# A two-helix minibinder against bacterial ketol-acid reductoisomerase

Target, bacterial ketol-acid reductoisomerase (NADP(+)): MMDRLSNPAKLRAFALSEQLKTIMAPLFQKHMDDIISGEFSSGMMADWANDDKNLLTWREETGKTAFETAAQFDGKISEQEYFDKGVLMIAMVKAGVELAFETMVDSGIIEESAYYESLHELPLIANTIARKRLYEMNVVISDTAEYGNYLFSYACVPLLKEFMTTLQTGDLGKAIY

Starting binder, 66 residues: RRRRRRRRRRQEIIERLLEILFPIWMRLLKQFEEEDDGDDDDEKFEKAALEFFEIIVQVVANMLFR

Folding the sequences together gives this model.
């Protein structure tokens, strides 16, 4: 996948990935700290006591996203179109995976455990989302995992909007110089 | 001697994810490009990026619960 990018495009994707990691790192660390301290569980139990207001609101909003109604993509993409639209996608995937792994290790999880118990399962999870989309995937997992998925993903939105303001026109799927 | 194998394993996972998630990225771009809501191309691309990153976060969120 990355081998199909030019060297300037790879360098730009890596730079964007590092910018995104810098912006997101405090939120990833806070989420991990909240899990370890019990604050995550306390917040979830408070939502249960409040008739699941946050969970049900997030679930409904997730079911309305464009991904939930988007037509299946089965077309082929030219190599040039891949360049024009792939740099940011690669940057985002790299940033998310690396930051999650680094946050676990920085919180004291040994690298072998972080890899074998978590990281290597990500392709399976991604395939499940590709087949079931987000709403159905979240309904069939545990309520704790569902709550956590929504809590964390929706908390990322303001920071991702901040990251998007730092992008140059070429980063938005146009040709890279 | 450092073990470069650990970096290779993470890169392999990222490559597998890219292959799985790339069709999703294209679905989002196509969906927002087909909307005739007055947004310019940059705004449509931003909407696609926001939804795509939320998918990535949900892919990785389970790592933080294990």
């Amino acid at each position: 996948m990355m081998d199909r990018l030019s060297n300037p495009a790879k360098l730009r994707a890596f730079a964007l990935s590092e910018q995104l990691k810098t912006i997101m790192a405090p939120l990833f660390q806070k989420h991990m700290d909240d899990i370890i301290s019990g604050e995550f569980s306390s917040g979830m139990m408070a939502d249960w006591a409040n008739d699941d207001k946050n969970l049900l609101t997030w679930r409904e909003e997730t079911g309305k996203t464009a991904f939930e109604t988007a037509a299946q993509f089965d077309g082929k993409i030219s190599e040039q179109e891949y360049f024009d639209k792939g740099v940011l996608m690669i940057a985002m995937v790299k940033a998310g995976v690396e930051l999650a792994f680094e946050t676990m290790v920085d919180s004291g999880i040994i690298e072998e455990s972080a890899y074998y118990e978590s990281l290597h399962e990500l392709p399976l999870i991604a395939n499940t989302i590709a087949r079931k989309r987000l709403y159905e995937m979240n309904v069939v997992i545990s309520d704790t995992a569902e709550y956590g998925n929504y809590l964390f993903s929706y908390a990322c939105v303001p920071l991702l909007k901040e990251f998007m303001t730092t992008l140059q026109t070429g980063d938005l799927g146009k040709a890279i110089y | 001697r450092r073990r470069r194998r650990r970096r290779r394993r993470r890169q392999e996972i990222i490559e597998r994810l890219l292959e799985i998630l790339f069709p999703i990225w294209m679905r989002l771009l196509k969906q927002f490009e087909e909307e005739d809501d007055g947004d310019d191309d940059d705004e449509k691309f931003e909407k696609a990026a926001l939804e795509f990153f939320e998918i990535i976060v949900q892919v990785v969120a389970n790592m933080l619960f294990r």

The site was a broad, mostly helical and largely hydrophobic surface. Binder helix 1 ran from target Tyr115 and Leu119 toward Phe67 and Phe73, and helix 2 returned from target Leu172 past Met92 toward Phe40. All structures and binding effects here were computed, not measured, and may be mistaken.

Each step altered the parent, meaning the best design so far. Changed residues always belong to the binder, and the residues they touch to the target.

## The central surface and the ends of helix 2

Step 1 combined Ile13→Met and Trp25→Tyr in helix 1 with Val60→Phe in helix 2. Ile13 had touched target Leu119, Leu122 and Pro123, and Val60 had touched Val97 and Ala100. Trp25 had lain against Met89 and Met92, hydrogen bonding to the Lys85 backbone. The modelled interaction got much weaker. Tyr25 lost that bond and Met92, Met13 left Leu122 and Pro123, and Phe60 extended to Gly96 and Leu122. Lost anchoring or crowding by the new ring could each have been responsible.

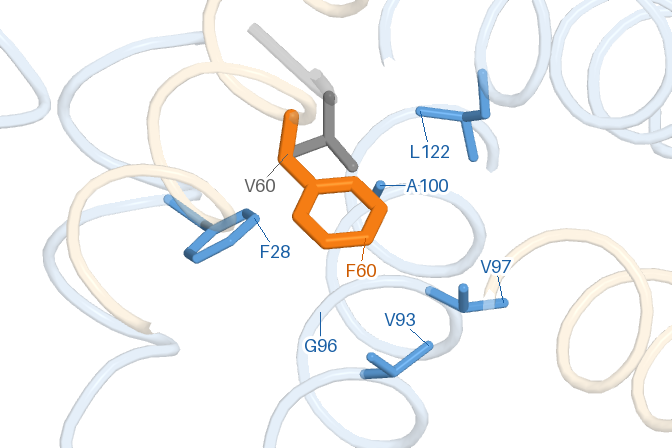
Val60→Phe near target Gly96, Val97, Ala100 and Leu122, with the old side chain gray, the new one orange and target residues blue. Each close-up shows one of several predicted models, with close polar atoms joined by dashes; only those that persist from model to model count as bonds in the text.

Step 2 made Phe45→Ile and Phe65→Tyr at opposite ends of helix 2. Phe45 had contacted target Leu88, Leu172 and Gly173, and Phe65 had contacted Ile35, Phe40 and Gly148. The ranking hardly moved, and the parent stayed. Ile45 retained only Leu172, while Tyr65 kept the ring's contacts and hydrogen bonded to His31 and the Gly148 backbone. A gain may have offset a loss, or neither mattered much.

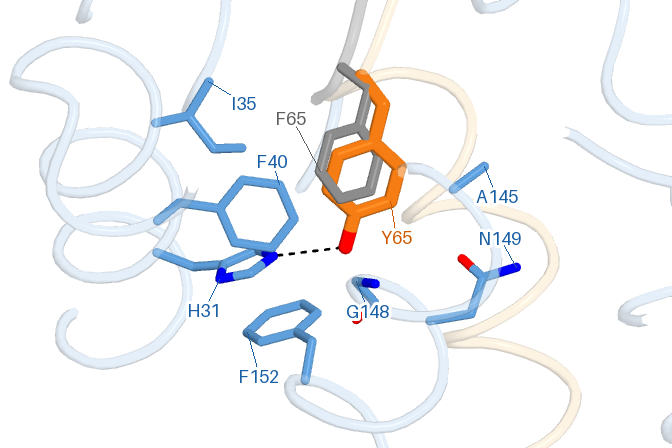
Phe65→Tyr beside target His31, Ile35, Phe40 and Gly148.

Step 3 introduced Ile20→Leu, Pro23→Leu and Phe53→Leu. In helix 1, Ile20 had met target Pro123, Ala126 and Asn127, and Pro23 had grazed Phe73. Phe53, midway along helix 2, had nestled among Leu20, Met24, Met92, Cys156 and Leu160. The calculation strongly disfavored the set. Binder Leu20 kept the same partners and Leu23 settled against Phe73, but Leu53 lost target Leu20, Met24 and Cys156 while gaining Leu88. An underfilled pocket seemed likely, though replacing proline could also have reshaped helix 1.

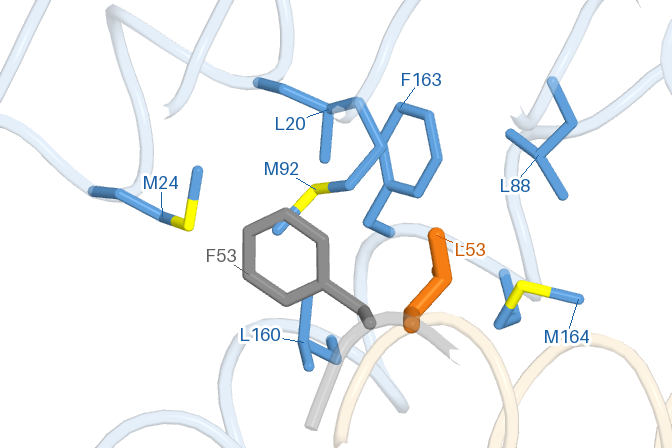
Phe53→Leu among target Leu20, Met24, Leu88, Met92 and Leu160.

## Around target Phe67 and Phe73

Step 4 brought Arg27→Gln, Ile56→Val and Phe65→Ile. Arg27, in helix 1, had touched target Phe67, Gln72 and Phe73 and hydrogen bonded to the Ala71 backbone, close to the like-charged Arg133. Ile56 had rested on Met92 and Val93, and Phe65 on Ile35, Phe40 and Gly148. Predicted binding was essentially unchanged, so the parent remained. Gln27 preserved the backbone bond, Val56 kept only Val93, and Ile65 only Gly148. Relief of charge repulsion may have balanced the thinner packing.

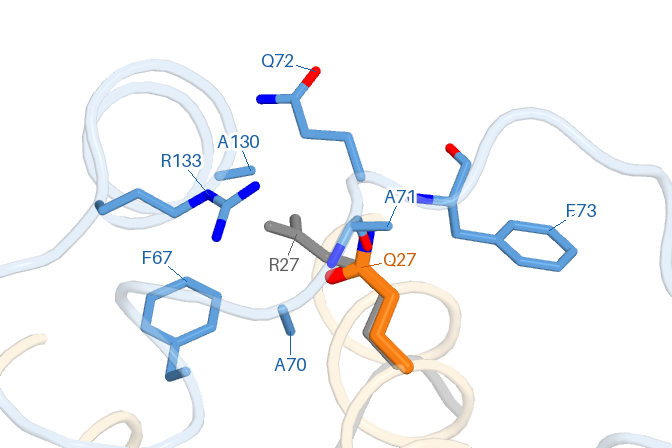
Arg27→Gln near target Phe67, Ala71, Gln72, Phe73 and Arg133.

Step 5 paired Ile55→Ser in helix 2 with Arg66→Gln at the C-terminus. Ile55 had sat against target Phe67 and Leu134, whereas Arg66 had only brushed Glu117. This design ranked far lower. Ser55 had the same neighbors, and Gln66 was faintly in contact with Glu121. The contacts alone explained little, but a small polar side chain probably suited that greasy patch poorly.

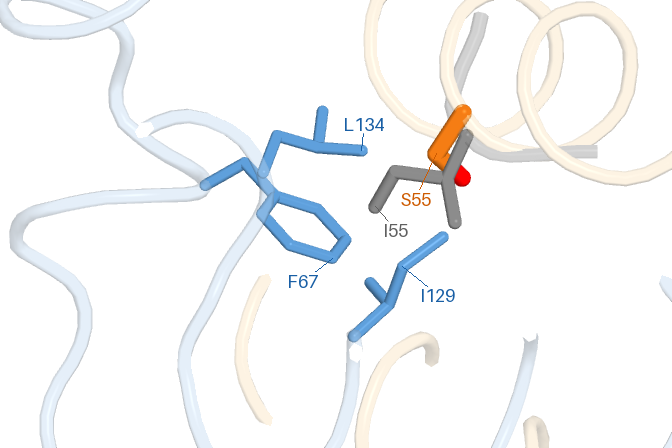
Ile55→Ser beside target Phe67, Ile129 and Leu134.

In step 6 the changes were Met26→Arg in helix 1 and Ala49→Val in helix 2. Met26 had spanned target Phe73, Ile77 and Lys85, and Ala49 had faced Met92 and Met164. The pair was predicted to diminish binding. Arg26 held only Phe73, while Val49 added Leu88. Placing a positive charge near Lys85 may have hurt, as may valine's extra bulk.

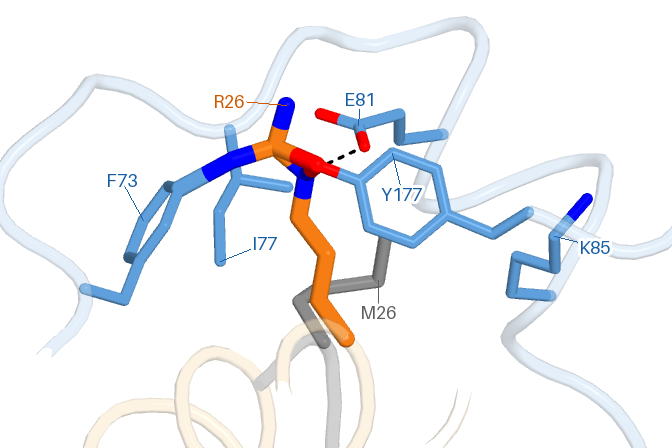
Met26→Arg near target Phe73, Ile77, Glu81 and Lys85.

Step 7 altered the end of helix 1 with Arg27→Tyr, Leu29→Phe and Phe32→Ile. Arg27 had lain along target Phe67, Gln72 and Phe73, Leu29 against Lys85, and Phe32 against Ala66. The modelled interaction weakened. Tyr27 kept the Ala71 backbone bond but traded Phe67 and Gln72 for packing on Ala70 and Ala71. Phe29 found no new partner, and Ile32 had no stable contact. The cost plausibly came from the lost contacts at 27 or 32.

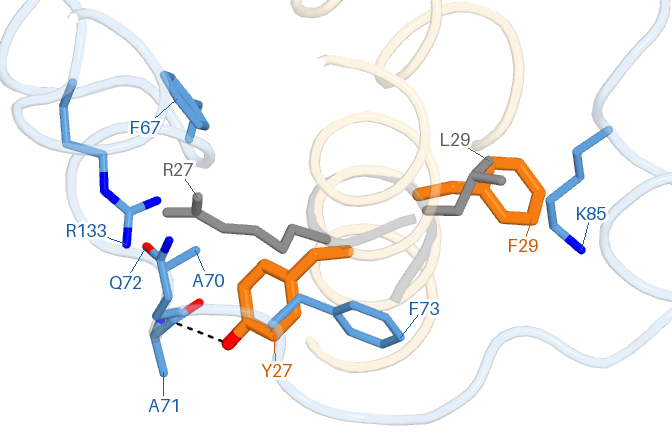
Arg27→Tyr and Leu29→Phe with target Phe67, Ala71, Gln72, Phe73 and Lys85.

## The hydrophobic middle of both helices

Step 8 made Leu17→Lys, Ile55→Trp and Val57→Leu. Leu17 had touched target Leu122, Ile55 had touched Phe67 and Leu134, and Val57 had touched Phe152, Ser153 and Cys156. The design fell far below the parent. Its placement on the target was too uncertain to read contacts from. A buried charge and added bulk were both possible causes.

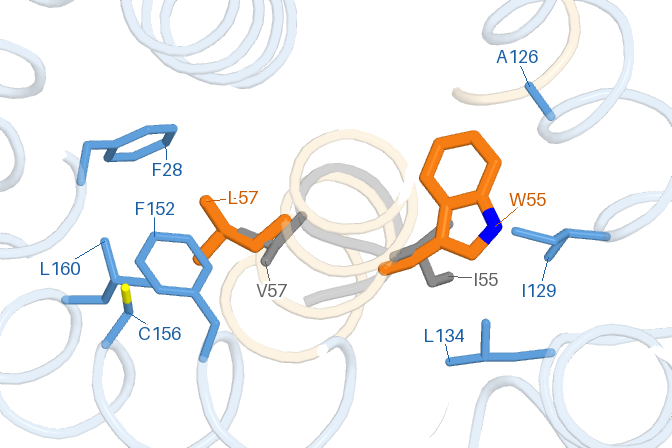
Val57→Leu and Ile55→Trp near target Ile129, Leu134, Phe152 and Cys156.

Step 9 substituted Leu17→Phe and Ile55→Phe, where the old side chains had met target Leu122 and the Phe67–Leu134 patch, respectively. The result was predicted to weaken binding greatly. Yet Phe17 added Val93, Val97 and Ala126, and Phe55 added Ile129. Elsewhere, binder Arg27 lost its backbone bond and Ile56 left target Met92, suggesting that the rings had displaced the helices. Smaller and larger residues at 55 had now both fared badly, though never alone.

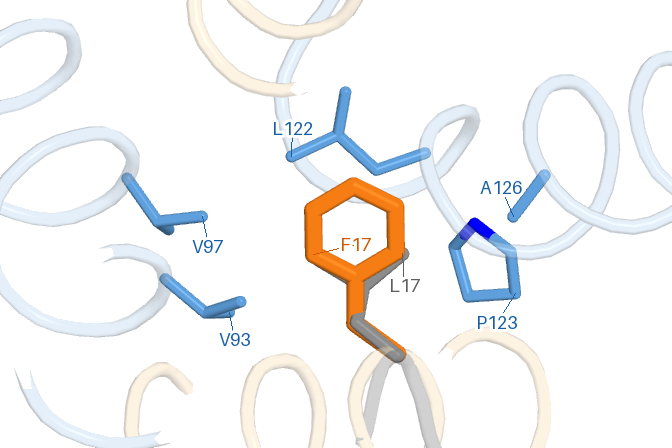
Leu17→Phe among target Val93, Val97, Leu122 and Ala126.

Step 10 applied Phe53→Ile and Phe65→Asp. Phe53 had occupied the pocket around target Met24 and Met92, and Phe65 had leaned on Ile35, Phe40 and Gly148. The calculation disfavored this by a wide margin. Ile53 lost Met24 and Cys156, as leucine had. Asp65 hydrogen bonded to His31 and the Asn149 backbone but left Ile35 and Phe40. Since shrinking residue 65 had been tolerated in step 4, suspicion fell on the smaller residue 53 or the cost of burying aspartate's charge.

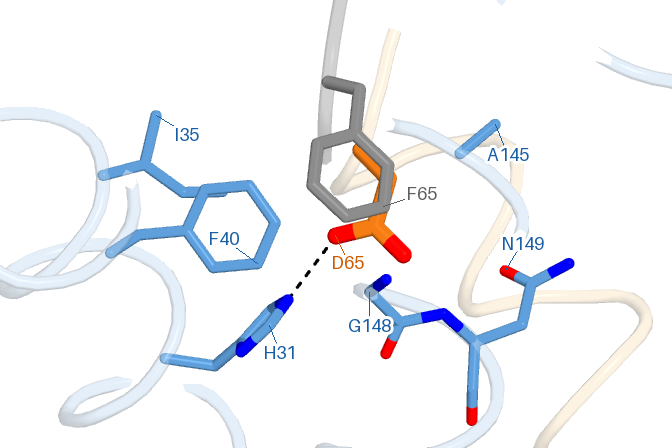
Phe65→Asp near target His31, Ile35, Phe40, Gly148 and Asn149.

## The rim and the far end of helix 2

Step 11 made Arg9→Tyr and Glu46→Lys, early in helices 1 and 2. Arg9 had touched target Tyr115 and hydrogen bonded to Tyr116, and Glu46 had touched Met164. The modelled interaction got stronger, and this design became the parent. Tyr9 kept Tyr115 without the hydrogen bond, while Lys46 reached Leu172 as well as Met164. Aromatic packing and lysine's longer hydrocarbon stem may each have helped.

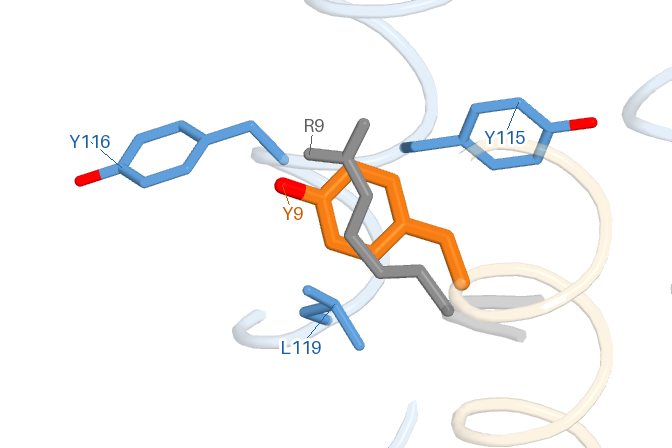
Arg9→Tyr beside target Tyr115, Tyr116 and Leu119.

Step 12 combined Leu28→Phe, late in helix 1, with Ala61→Met, late in helix 2. Leu28 had contacted target Phe67, and Ala61 had just skimmed Asn149 and Phe152. The variant ranked lower. Binder Phe28 added Ala66, and Met61 reached target Phe28 and Phe152. However, binder Met26 and Arg27 lost contacts around target Phe67, Gln72 and Phe73, so the added bulk may have disturbed that region.

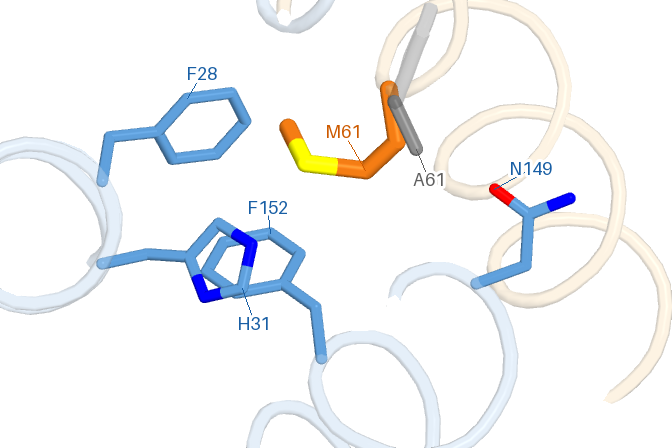
Ala61→Met near target Phe28, His31, Asn149 and Phe152.

Step 13 introduced Ile24→Val in helix 1, with Leu50→Val and Leu64→Ile in helix 2. Ile24 had faced target Phe67 and Ala130, and Leu50 had faced Val157, Leu160 and Lys161. Leu64 had met His31, Met32, Thr103 and Phe152. The set was predicted to boost binding and was carried forward. Val24 kept its partners, Val50 exchanged Lys161 for Met164, and Ile64 lay among Met32, Ile35, Met104 and Ile109. The more uniformly hydrophobic surroundings of 50 and 64 offered a likely reason, though no change was isolated.

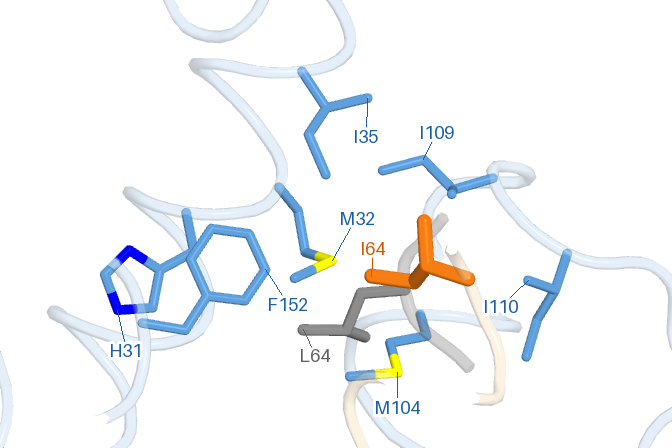
Leu64→Ile among target Met32, Ile35, Met104, Ile109 and Phe152.

## The flanks and inner face of the helix pair

Step 14 made Ile13→Leu and Leu18→Phe in helix 1. In this parent, Ile13 had touched target Val97, Phe101, Ser118, Leu119 and Leu122, and Leu18 had touched Met1, Met2, Met89, Ile90 and Val93. Predicted binding diminished. Leu13 added Pro123, but Phe18 gained Tyr82 at the expense of Met2 and Val93. Binder Glu15 also lost its bond to the target Met1 backbone, hinting that the ring fitted poorly.

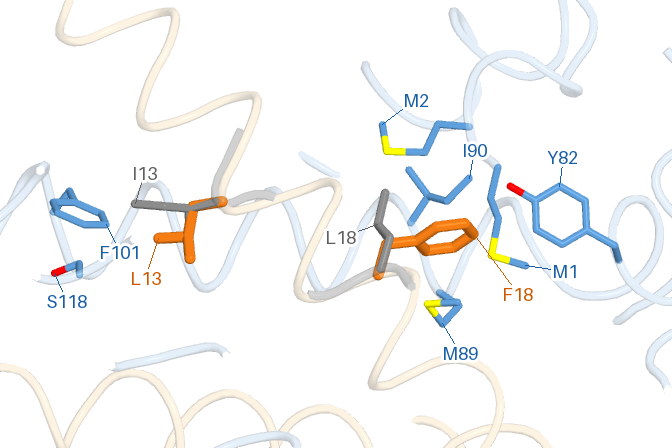
Ile13→Leu and Leu18→Phe with target Met1, Met2, Tyr82, Met89 and Phe101.

Step 15 changed helix 2 through Lys46→Glu, Val50→Glu and Phe65→Ile. Lys46 had contacted target Met164 and Leu172, Val50 had contacted Val157, Leu160 and Met164, and Phe65 had contacted Phe40, Ala145, Gly148 and Phe152. The modelled interaction became far weaker. Glu46 lost Leu172, Glu50 touched Leu160 and Lys161, and Ile65 kept only Gly148. Because Ile65 had been tolerated in step 4, albeit in another background, the acids beside a hydrophobic surface seemed the likelier cause.

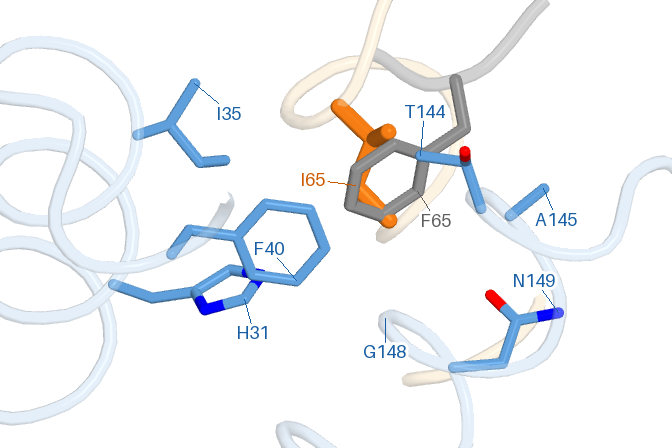
Phe65→Ile near target Ile35, Phe40, Ala145 and Gly148.

Step 16 paired Leu17→Phe with Arg27→Val. Leu17 had rested on target Leu122. Arg27 had lain along Phe67, Gln72 and Phe73, now hydrogen bonding to Gln72 and the Ala130 backbone. The calculation disfavored the pair. Phe17 again spread to Val93 and Val97, while Val27 lost the hydrogen bonds and touched only Phe73. Crowding at 17, lost reach at 27, or both could have accounted for it.

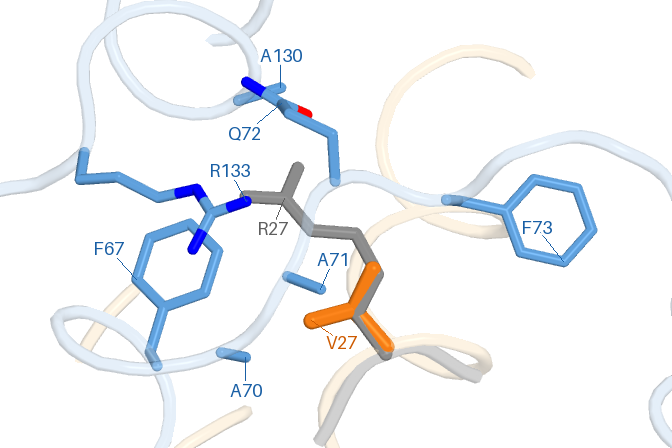
Arg27→Val near target Phe67, Gln72, Phe73, Ala130 and Arg133.

## What the target wants

The best design came from step 13 and carried Arg9→Tyr, Ile24→Val, Glu46→Lys, Leu50→Val and Leu64→Ile. It ranked far higher than the start, with a confidently predicted interface.

Final binder: RRRRRRRRYRQEIIERLLEILFPVWMRLLKQFEEEDDGDDDDEKFKKAAVEFFEIIVQVVANMIFR

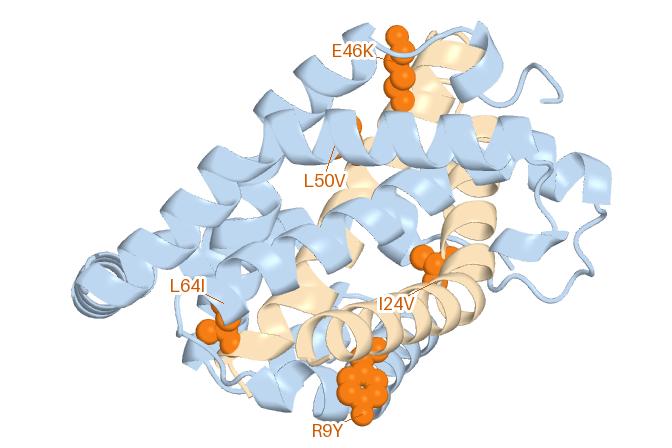
The final complex, with the target pale blue, the binder pale orange and side chains that differ from the start as orange spheres.

Changes came in groups, so preferences at single positions remain inferences. The predictions favored a closely fitted hydrophobic core: binder Phe53 in the pocket by target Met24 and Met92, Trp25 against Met89 and Met92 with its bond to the Lys85 backbone, and Ile55 against Phe67 and Leu134. Around these they favored aliphatic residues at binder 13, 17, 18, 24, 50, 60 and 64, and alanine at 49 and 61.

At the rim, the calculations preferred binder Tyr9 with Lys46, and a long polar residue at 27, either arginine or glutamine. Position 65 appeared more flexible, accepting tyrosine and, in one setting, isoleucine.

The predictions argued against new aromatic rings at 17, 18, 55 or 60, a smaller residue at 53, and polar or charged groups at 17, 26, 50 or 55. Extra contacts often accompanied lower rankings, so the models appeared to reward fit more than bulk.